Client: What surface of the target does the binder cover?

Consultant: It covers an exposed strand and a neighbouring loop on indolepyruvate oxidoreductase from Fervidicoccus. A binder strand pairs with the target strand, while a binder helix lies against the loop.

Client: The target sequence is: MQKKINILISSVGGQGGLSLSRMIAEASAIKGYRITTGEILGMAQRFGSVLSFVRIGINEEVYSPIFSKGEADYLLCLELFECVRSLSYLKFGGWVITSTEVKPPISASLEGKKQVEKVPSYLEAIRKHSEGNLISIEPKLVKEVVGTLRAINATVLGAFIMLSGVFDDDAALEGIRKVLKSERAIEISKKAYNLGKSIAEKAMPIHADNKS

The starting minibinder is: QEEYIFRLDRGDRVLEYRLRVTSIERDDGFIRINYIVVLYGRDEDDPDFMSLMYFQLILPDDDEELRVDDRDELIEVVAKLVAAELPRPFRRQ

Folding the sequences together gives this model.
Amino acid sequence: MQKKINILISSVGGQGGLSLSRMIAEASAIKGYRITTGEILGMAQRFGSVLSFVRIGINEEVYSPIFSKGEADYLLCLELFECVRSLSYLKFGGWVITSTEVKPPISASLEGKKQVEKVPSYLEAIRKHSEGNLISIEPKLVKEVVGTLRAINATVLGAFIMLSGVFDDDAALEGIRKVLKSERAIEISKKAYNLGKSIAEKAMPIHADNKS
Amino acid sequence: QEEYIFRLDRGDRVLEYRLRVTSIERDDGFIRINYIVVLYGRDEDDPDFMSLMYFQLILPDDDEELRVDDRDELIEVVAKLVAAELPRPFRRQ
Repeated sequence: MQKKINILISSVGGQGGLSLSRMIAEASAIKGYRITTGEILGMAQRFGSVLSFVRIGINEEVYSPIFSKGEADYLLCLELFECVRSLSYLKFGGWVITSTEVKPPISASLEGKKQVEKVPSYLEAIRKHSEGNLISIEPKLVKEVVGTLRAINATVLGAFIMLSGVFDDDAALEGIRKVLKSERAIEISKKAYNLGKSIAEKAMPIHADNKS
Repeated sequence: QEEYIFRLDRGDRVLEYRLRVTSIERDDGFIRINYIVVLYGRDEDDPDFMSLMYFQLILPDDDEELRVDDRDELIEVVAKLVAAELPRPFRRQ
């Protein structure tokens, strides 16, 4: 099969967006895929925003990670407001997988509280733009099941794998192992990964109709 | 460290990219290339482009385009391949 896959990862610094990019890259390399990644760090108007571009070539050549707006097959988000800001990258028919976490801007904690009140409207904007191709991950559920929010990037990874089928569980779990430094972090992330798969499986029957 | 400079005619503007390879590693059947890209001539109407970017390329070790013994020649090949795939910026209407 010949396929190119464009992934945009949108987050705020310190949320593990780079680690998620690296996990995908290592898992793809294990499958023998061509992979290129690019990280664009903070612009003045984005207050600590982190964008990671990931392109996977399955029997297809890829060299530059950067792709145009409207060309992302998947938008993976660790912060909900940054997800909304990145929607212009999503292609028609593309999928969004996002944490519903909202972090305050560095300069204004009061503005952060107002953003939390807007979570339902942010989700509705994403749902409308993606035409219902949306999987949301509640941080509260991750904390309850996994015991920490630190591994929510692995939950996003698990949902992505269940949805996309790009690589198998063995490749994904080895990708996590190659990126993380401690056995405890690896075990926590395996649990988070499995939760992500469960969330995605329940959100849609992958072999059935899309539910809007 | 040597910089490779490429100019891309995007129709409505000419962009200048400066690329500097920071490492080349061959392991486990793969070639891993890390590089820094600096974009010049950035259009203020496209604020999503950063002036500094960190890129990584991971390809099978036997890629025909990358079977080059000389380091400087390999870097030039990589720079050309990356530049050929850089997207055209969208105009705002």

How are edits judged?

Consultant: All structures and outcomes here are computed rather than measured, with each step compared against the current lead.

Client: What does Gln56→His do in the binder's pairing strand?

Consultant: It is predicted to be neutral, so the lead stands. Histidine loses the hydrogen bond to target Thr36 but keeps the backbone pairing with target Thr37, which needs no particular side chain.

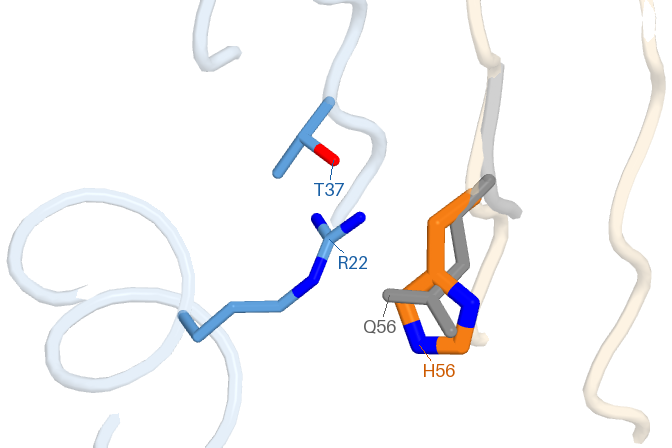
Gln56→His near target Arg22 and Thr37, with the old side chain gray, the new one orange and target residues blue. Only one of the repeated predictions is pictured each time, with dashes for its possible hydrogen bonds; only those that persist from model to model count as bonds in the text.

Client: And Phe55→Tyr in that strand, with Leu81→Tyr in the helix?

Consultant: The pair is predicted to be severely damaging. Binder position 55 still meets target Gly38, Pro65 and Ile66, and 81 still meets target Tyr63, though binder Val82 loses target Ser64. A buried hydroxyl or extra bulk could be costly, but the contacts explain little.

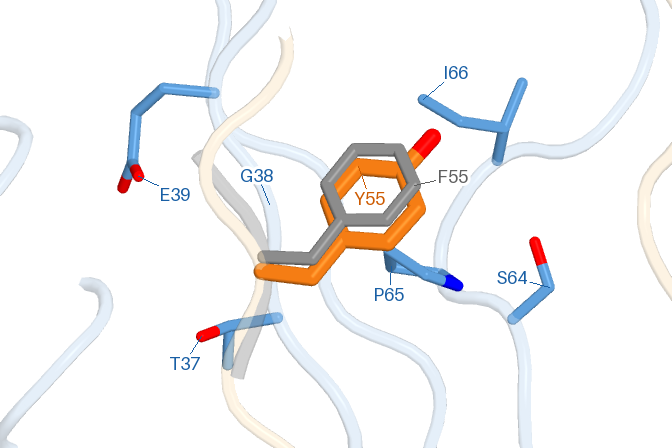
Phe55→Tyr beside target Gly38, Pro65 and Ile66.

Client: What about Glu85→Lys in the helix and Phe90→Trp in the tail?

Consultant: They are expected to reduce affinity. Binder Glu85 forms a salt bridge with target Arg55 and hydrogen bonds to the backbone of target Tyr63 and Ser64. Lysine loses these and brings positive charge toward the arginine, a plausible cause. Neither residue at binder position 90 holds a consistent contact.

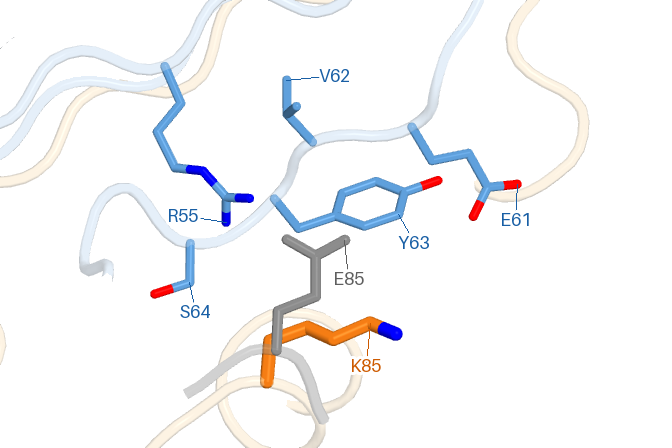
Glu85→Lys near target Arg55, Tyr63 and Ser64.

Client: How do Met50→Trp and Leu57→Val fare in the pairing strand?

Consultant: They give a poorer predicted binder. Tryptophan gains contact with target Ile40 and Ile66, but the shorter valine keeps only target Thr36, losing Tyr63. Binder Gln56 also loses its bond to target Thr36, so the losses may outweigh the gain.

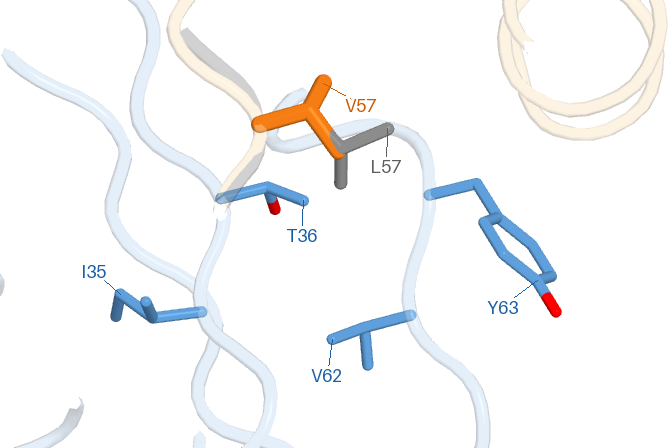
Leu57→Val near target Thr36 and Tyr63.

Client: What of Tyr35→His and Met53→Ile in the strands, with Leu86→Ile after the helix?

Consultant: The set is predicted to be strongly deleterious, and the binder can no longer be placed reliably. In the lead, Met53 rests against target Ile40, while Tyr35 and Leu86 graze target Tyr63 and Ser64, respectively. No single edit can be blamed.

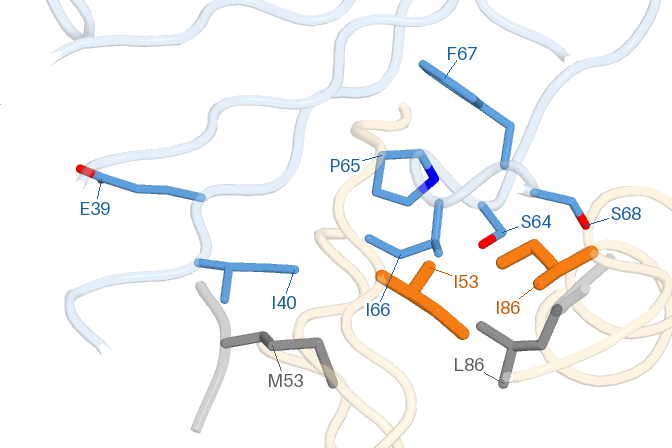
Met53→Ile and Leu86→Ile, laid onto the earlier design's pose, near target Ile40, Ser64 and Ile66.

Client: And Pro47→Arg and Tyr54→Arg in the pairing strand, with Arg92→Lys in the tail?

Consultant: Together they are expected to enhance affinity, and all three enter the current lead. Binder Arg54 keeps the backbone bond to target Glu39, adds a salt bridge to it and lies against target Leu41. That charge pairing is a likely contributor, though not isolated. Binder positions 47 and 92 make no lasting contact before or after.

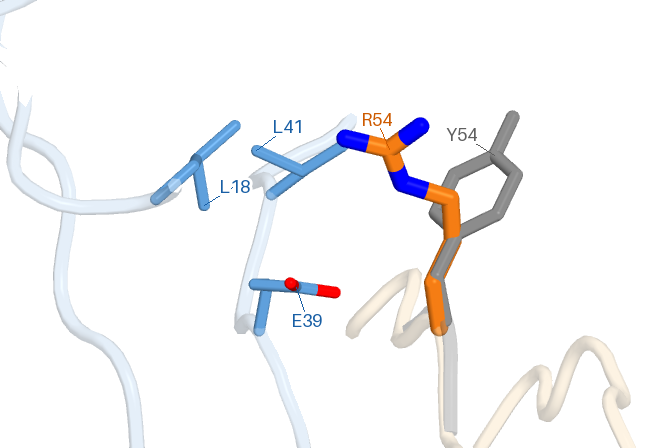
Tyr54→Arg beside target Glu39 and Leu41.

Client: What happens with Met53→Ile, Gln56→Asn and Glu85→Ser?

Consultant: The result is a much poorer predicted binder. Isoleucine only brushes target Glu39 and Ile40, where methionine nestles against Ile40 and Ile66. Asparagine preserves the bonds to target Thr36 and Thr37. Serine bonds to target Ser64 but loses Arg55 and Tyr63, and binder Arg54 loses its salt bridge. Strand and helix both appear to loosen.

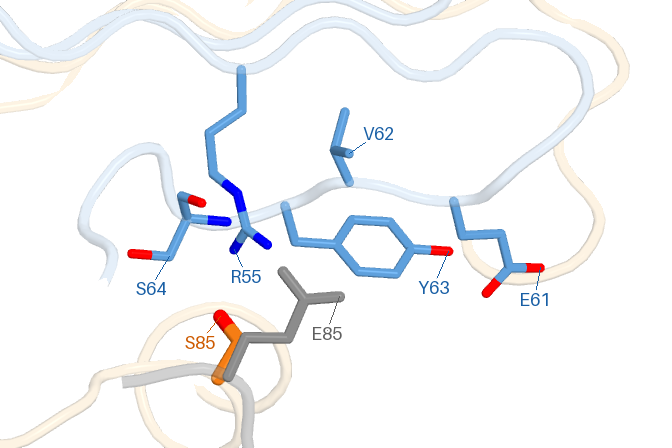
Glu85→Ser near target Arg55, Tyr63 and Ser64.

Client: How about Pro60→Trp, at the end of the pairing strand?

Consultant: It is predicted to be damaging. Tryptophan presses against target Gly32 and Arg34, which proline only skims, but binder Leu59 loses target Arg34 and Tyr63. The large ring may displace its neighbour.

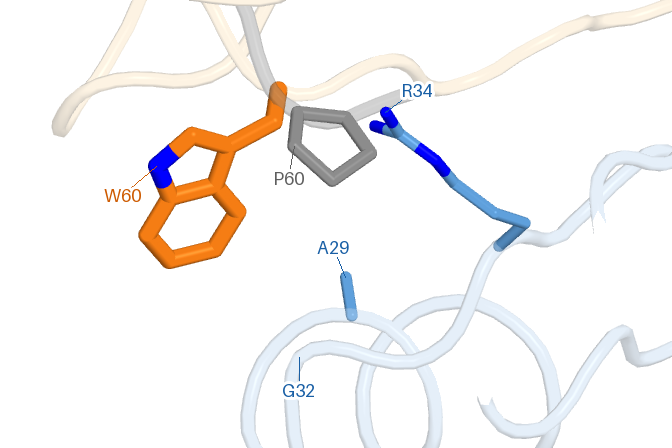
Pro60→Trp near target Ala29, Gly32 and Arg34.

Client: And Leu57→Glu?

Consultant: It is expected to reduce affinity sharply, leaving no dependable binding arrangement. Binder Leu57 sits against target Tyr63, and burying a charge in that hydrophobic contact probably costs too much.

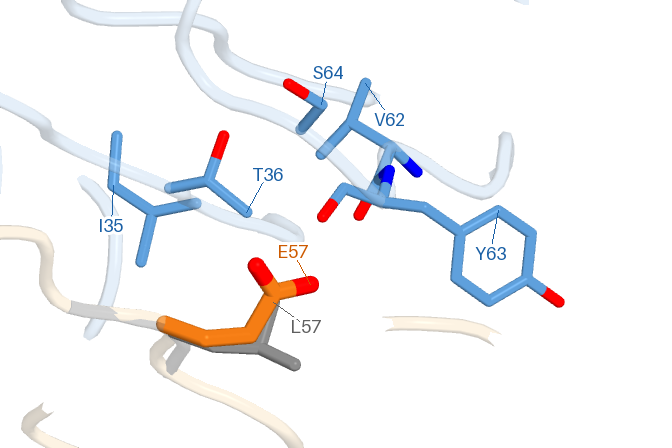
Leu57→Glu near target Thr36, Val62 and Tyr63.

Client: What does Glu85→Phe do?

Consultant: It is predicted to be deleterious. The ring touches target Tyr63 but cannot replace the salt bridge or hydrogen bonds, and binder Val82 loses target Tyr63 and Ser64. Made alone, this edit suggests that the glutamate's polar bonds help seat the helix.

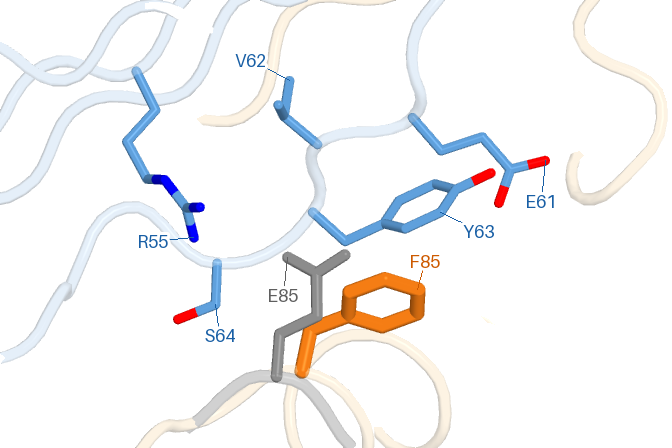
Glu85→Phe near target Arg55, Tyr63 and Ser64.

Client: What about Val82→Ile in the helix?

Consultant: It is predicted to be tolerated, with no clear gain, so valine stays. Both side chains contact target Tyr63 and Ser64, and binder Leu57 picks up target Thr36. There seems to be room for the extra carbon, but little reward.

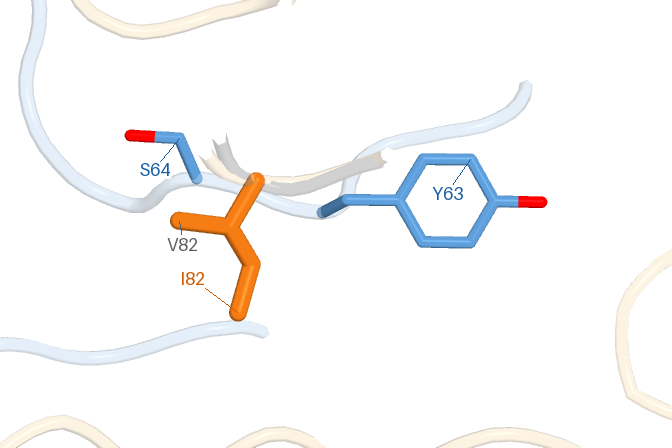
Val82→Ile beside target Tyr63 and Ser64.

Client: How do Arg54→Ile, Phe55→Met and Glu85→Phe fare?

Consultant: They make a poorer predicted binder. Isoleucine keeps the backbone pairing but gives up the salt bridge to target Glu39. Methionine retains target Pro65 while losing Gly38 and Ile66. Phenylalanine again forfeits the glutamate's bonds, and since it is unfavorable alone, the other edits' effects are unclear.

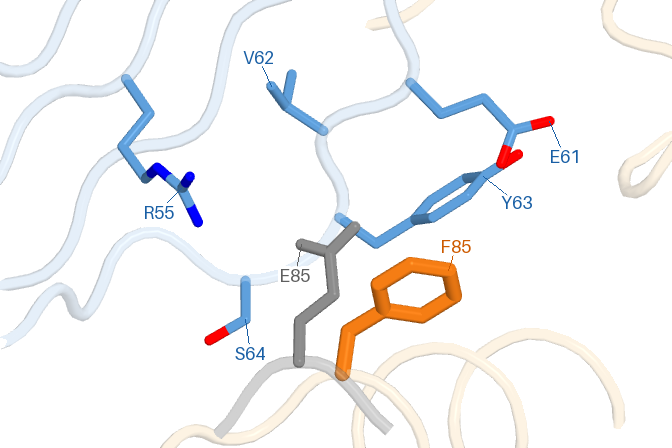
Glu85→Phe, from the combined variant, near target Arg55, Tyr63 and Ser64.

Client: And Gly41→Glu in a neighbouring strand, with Pro89→Val in the tail?

Consultant: The pair is predicted to be advantageous, and both join the current lead. Binder position 41 stays off the target, and valine adds only a glancing contact with target Ser68. Elsewhere, binder Tyr17, Leu57 and Pro60 gain contact with target Ile66, Thr36 and Arg34, respectively. The effect may be indirect, as the edited residues' own contacts do not explain it.

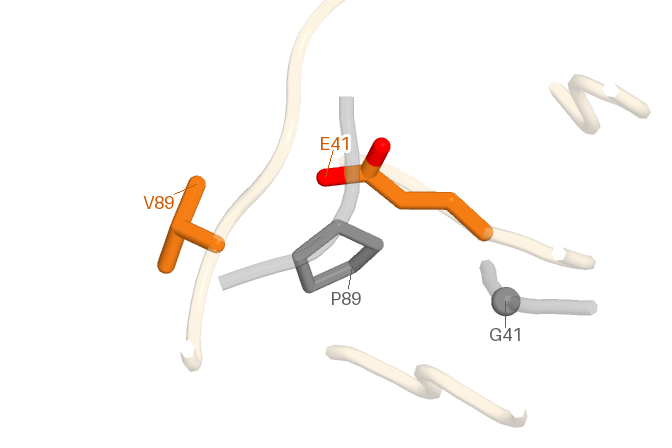
Pro89→Val and Gly41→Glu, with no target residue near enough to draw.

Client: What of Phe49→Leu in the pairing strand, Leu81→Pro in the helix and Arg91→Val in the tail?

Consultant: They are expected to reduce affinity greatly. Binder position 49 remains out of contact, and 91 loses a faint touch on target Lys69. Proline keeps target Tyr63 and adds Ser64, but may distort the helix. Binder Tyr17 and Met53 lose target Ile66, and binder Leu59 loses target Tyr63, hinting at a wider shift.

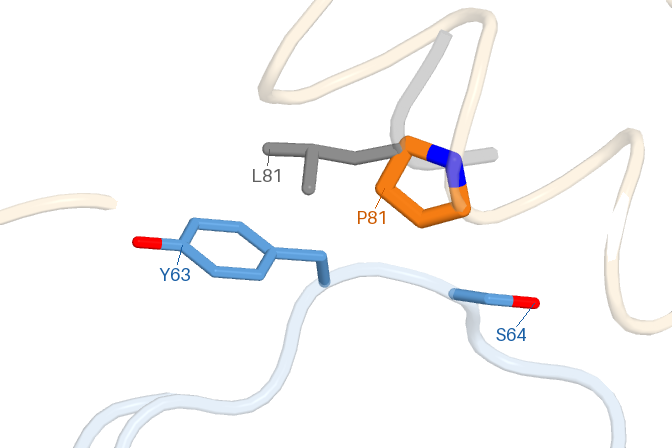
Leu81→Pro near target Tyr63 and Ser64, with the old binder laid onto the new pose.

Client: And Leu81→Arg?

Consultant: It is predicted to be beneficial and becomes the current lead. Arginine lies against target Tyr63 as leucine does and adds a hydrogen bond to it, although binder Leu57 loses that contact. A flexible chain with a polar tip seems well matched to the tyrosine.

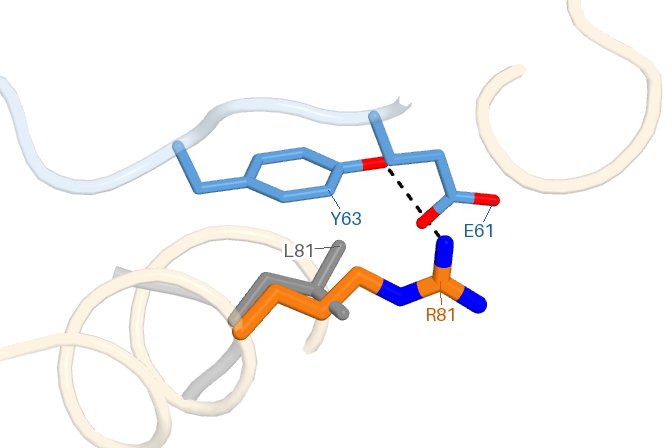
Leu81→Arg near target Glu61 and Tyr63.

Client: Which design is best overall?

Consultant: That latest lead, a far better predicted binder than the start. It carries Gly41→Glu, Pro47→Arg, Tyr54→Arg, Leu81→Arg, Pro89→Val and Arg92→Lys.

Its sequence is: QEEYIFRLDRGDRVLEYRLRVTSIERDDGFIRINYIVVLYERDEDDRDFMSLMRFQLILPDDDEELRVDDRDELIEVVAKRVAAELPRVFRKQ

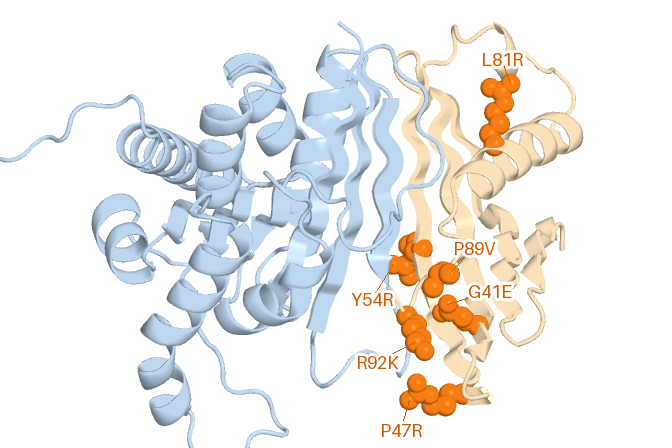
The final complex, with the target pale blue, the binder pale orange and side chains that differ from the start as orange spheres.

Client: What does this target want from a binder?

Consultant: The predictions favor a strand whose residues 52, 54, 56 and 58 pair with the backbone of target Leu41, Glu39, Thr37 and Ile35. Between them, hydrophobic binder Met53, Phe55 and Leu57 cover target Ile40, Pro65, Ile66 and Thr36, with support at Ile66 from the binder's tail.

They also favor complementary charges: binder Arg54 for target Glu39, and binder Glu85 for target Arg55 and the loop backbone. The untested salt bridges from binder Arg32 to target Glu26 and binder Asp63 to target Arg34 persist too. Target Tyr63 suits arginine at binder position 81 and valine or isoleucine at 82.

On the binder, they argue against a negative charge at 57, tryptophan at 60 and replacing Glu85. Isoleucine at 53, tyrosine at 55, and tyrosine or proline at 81 are also suspect, though each appears only alongside other edits.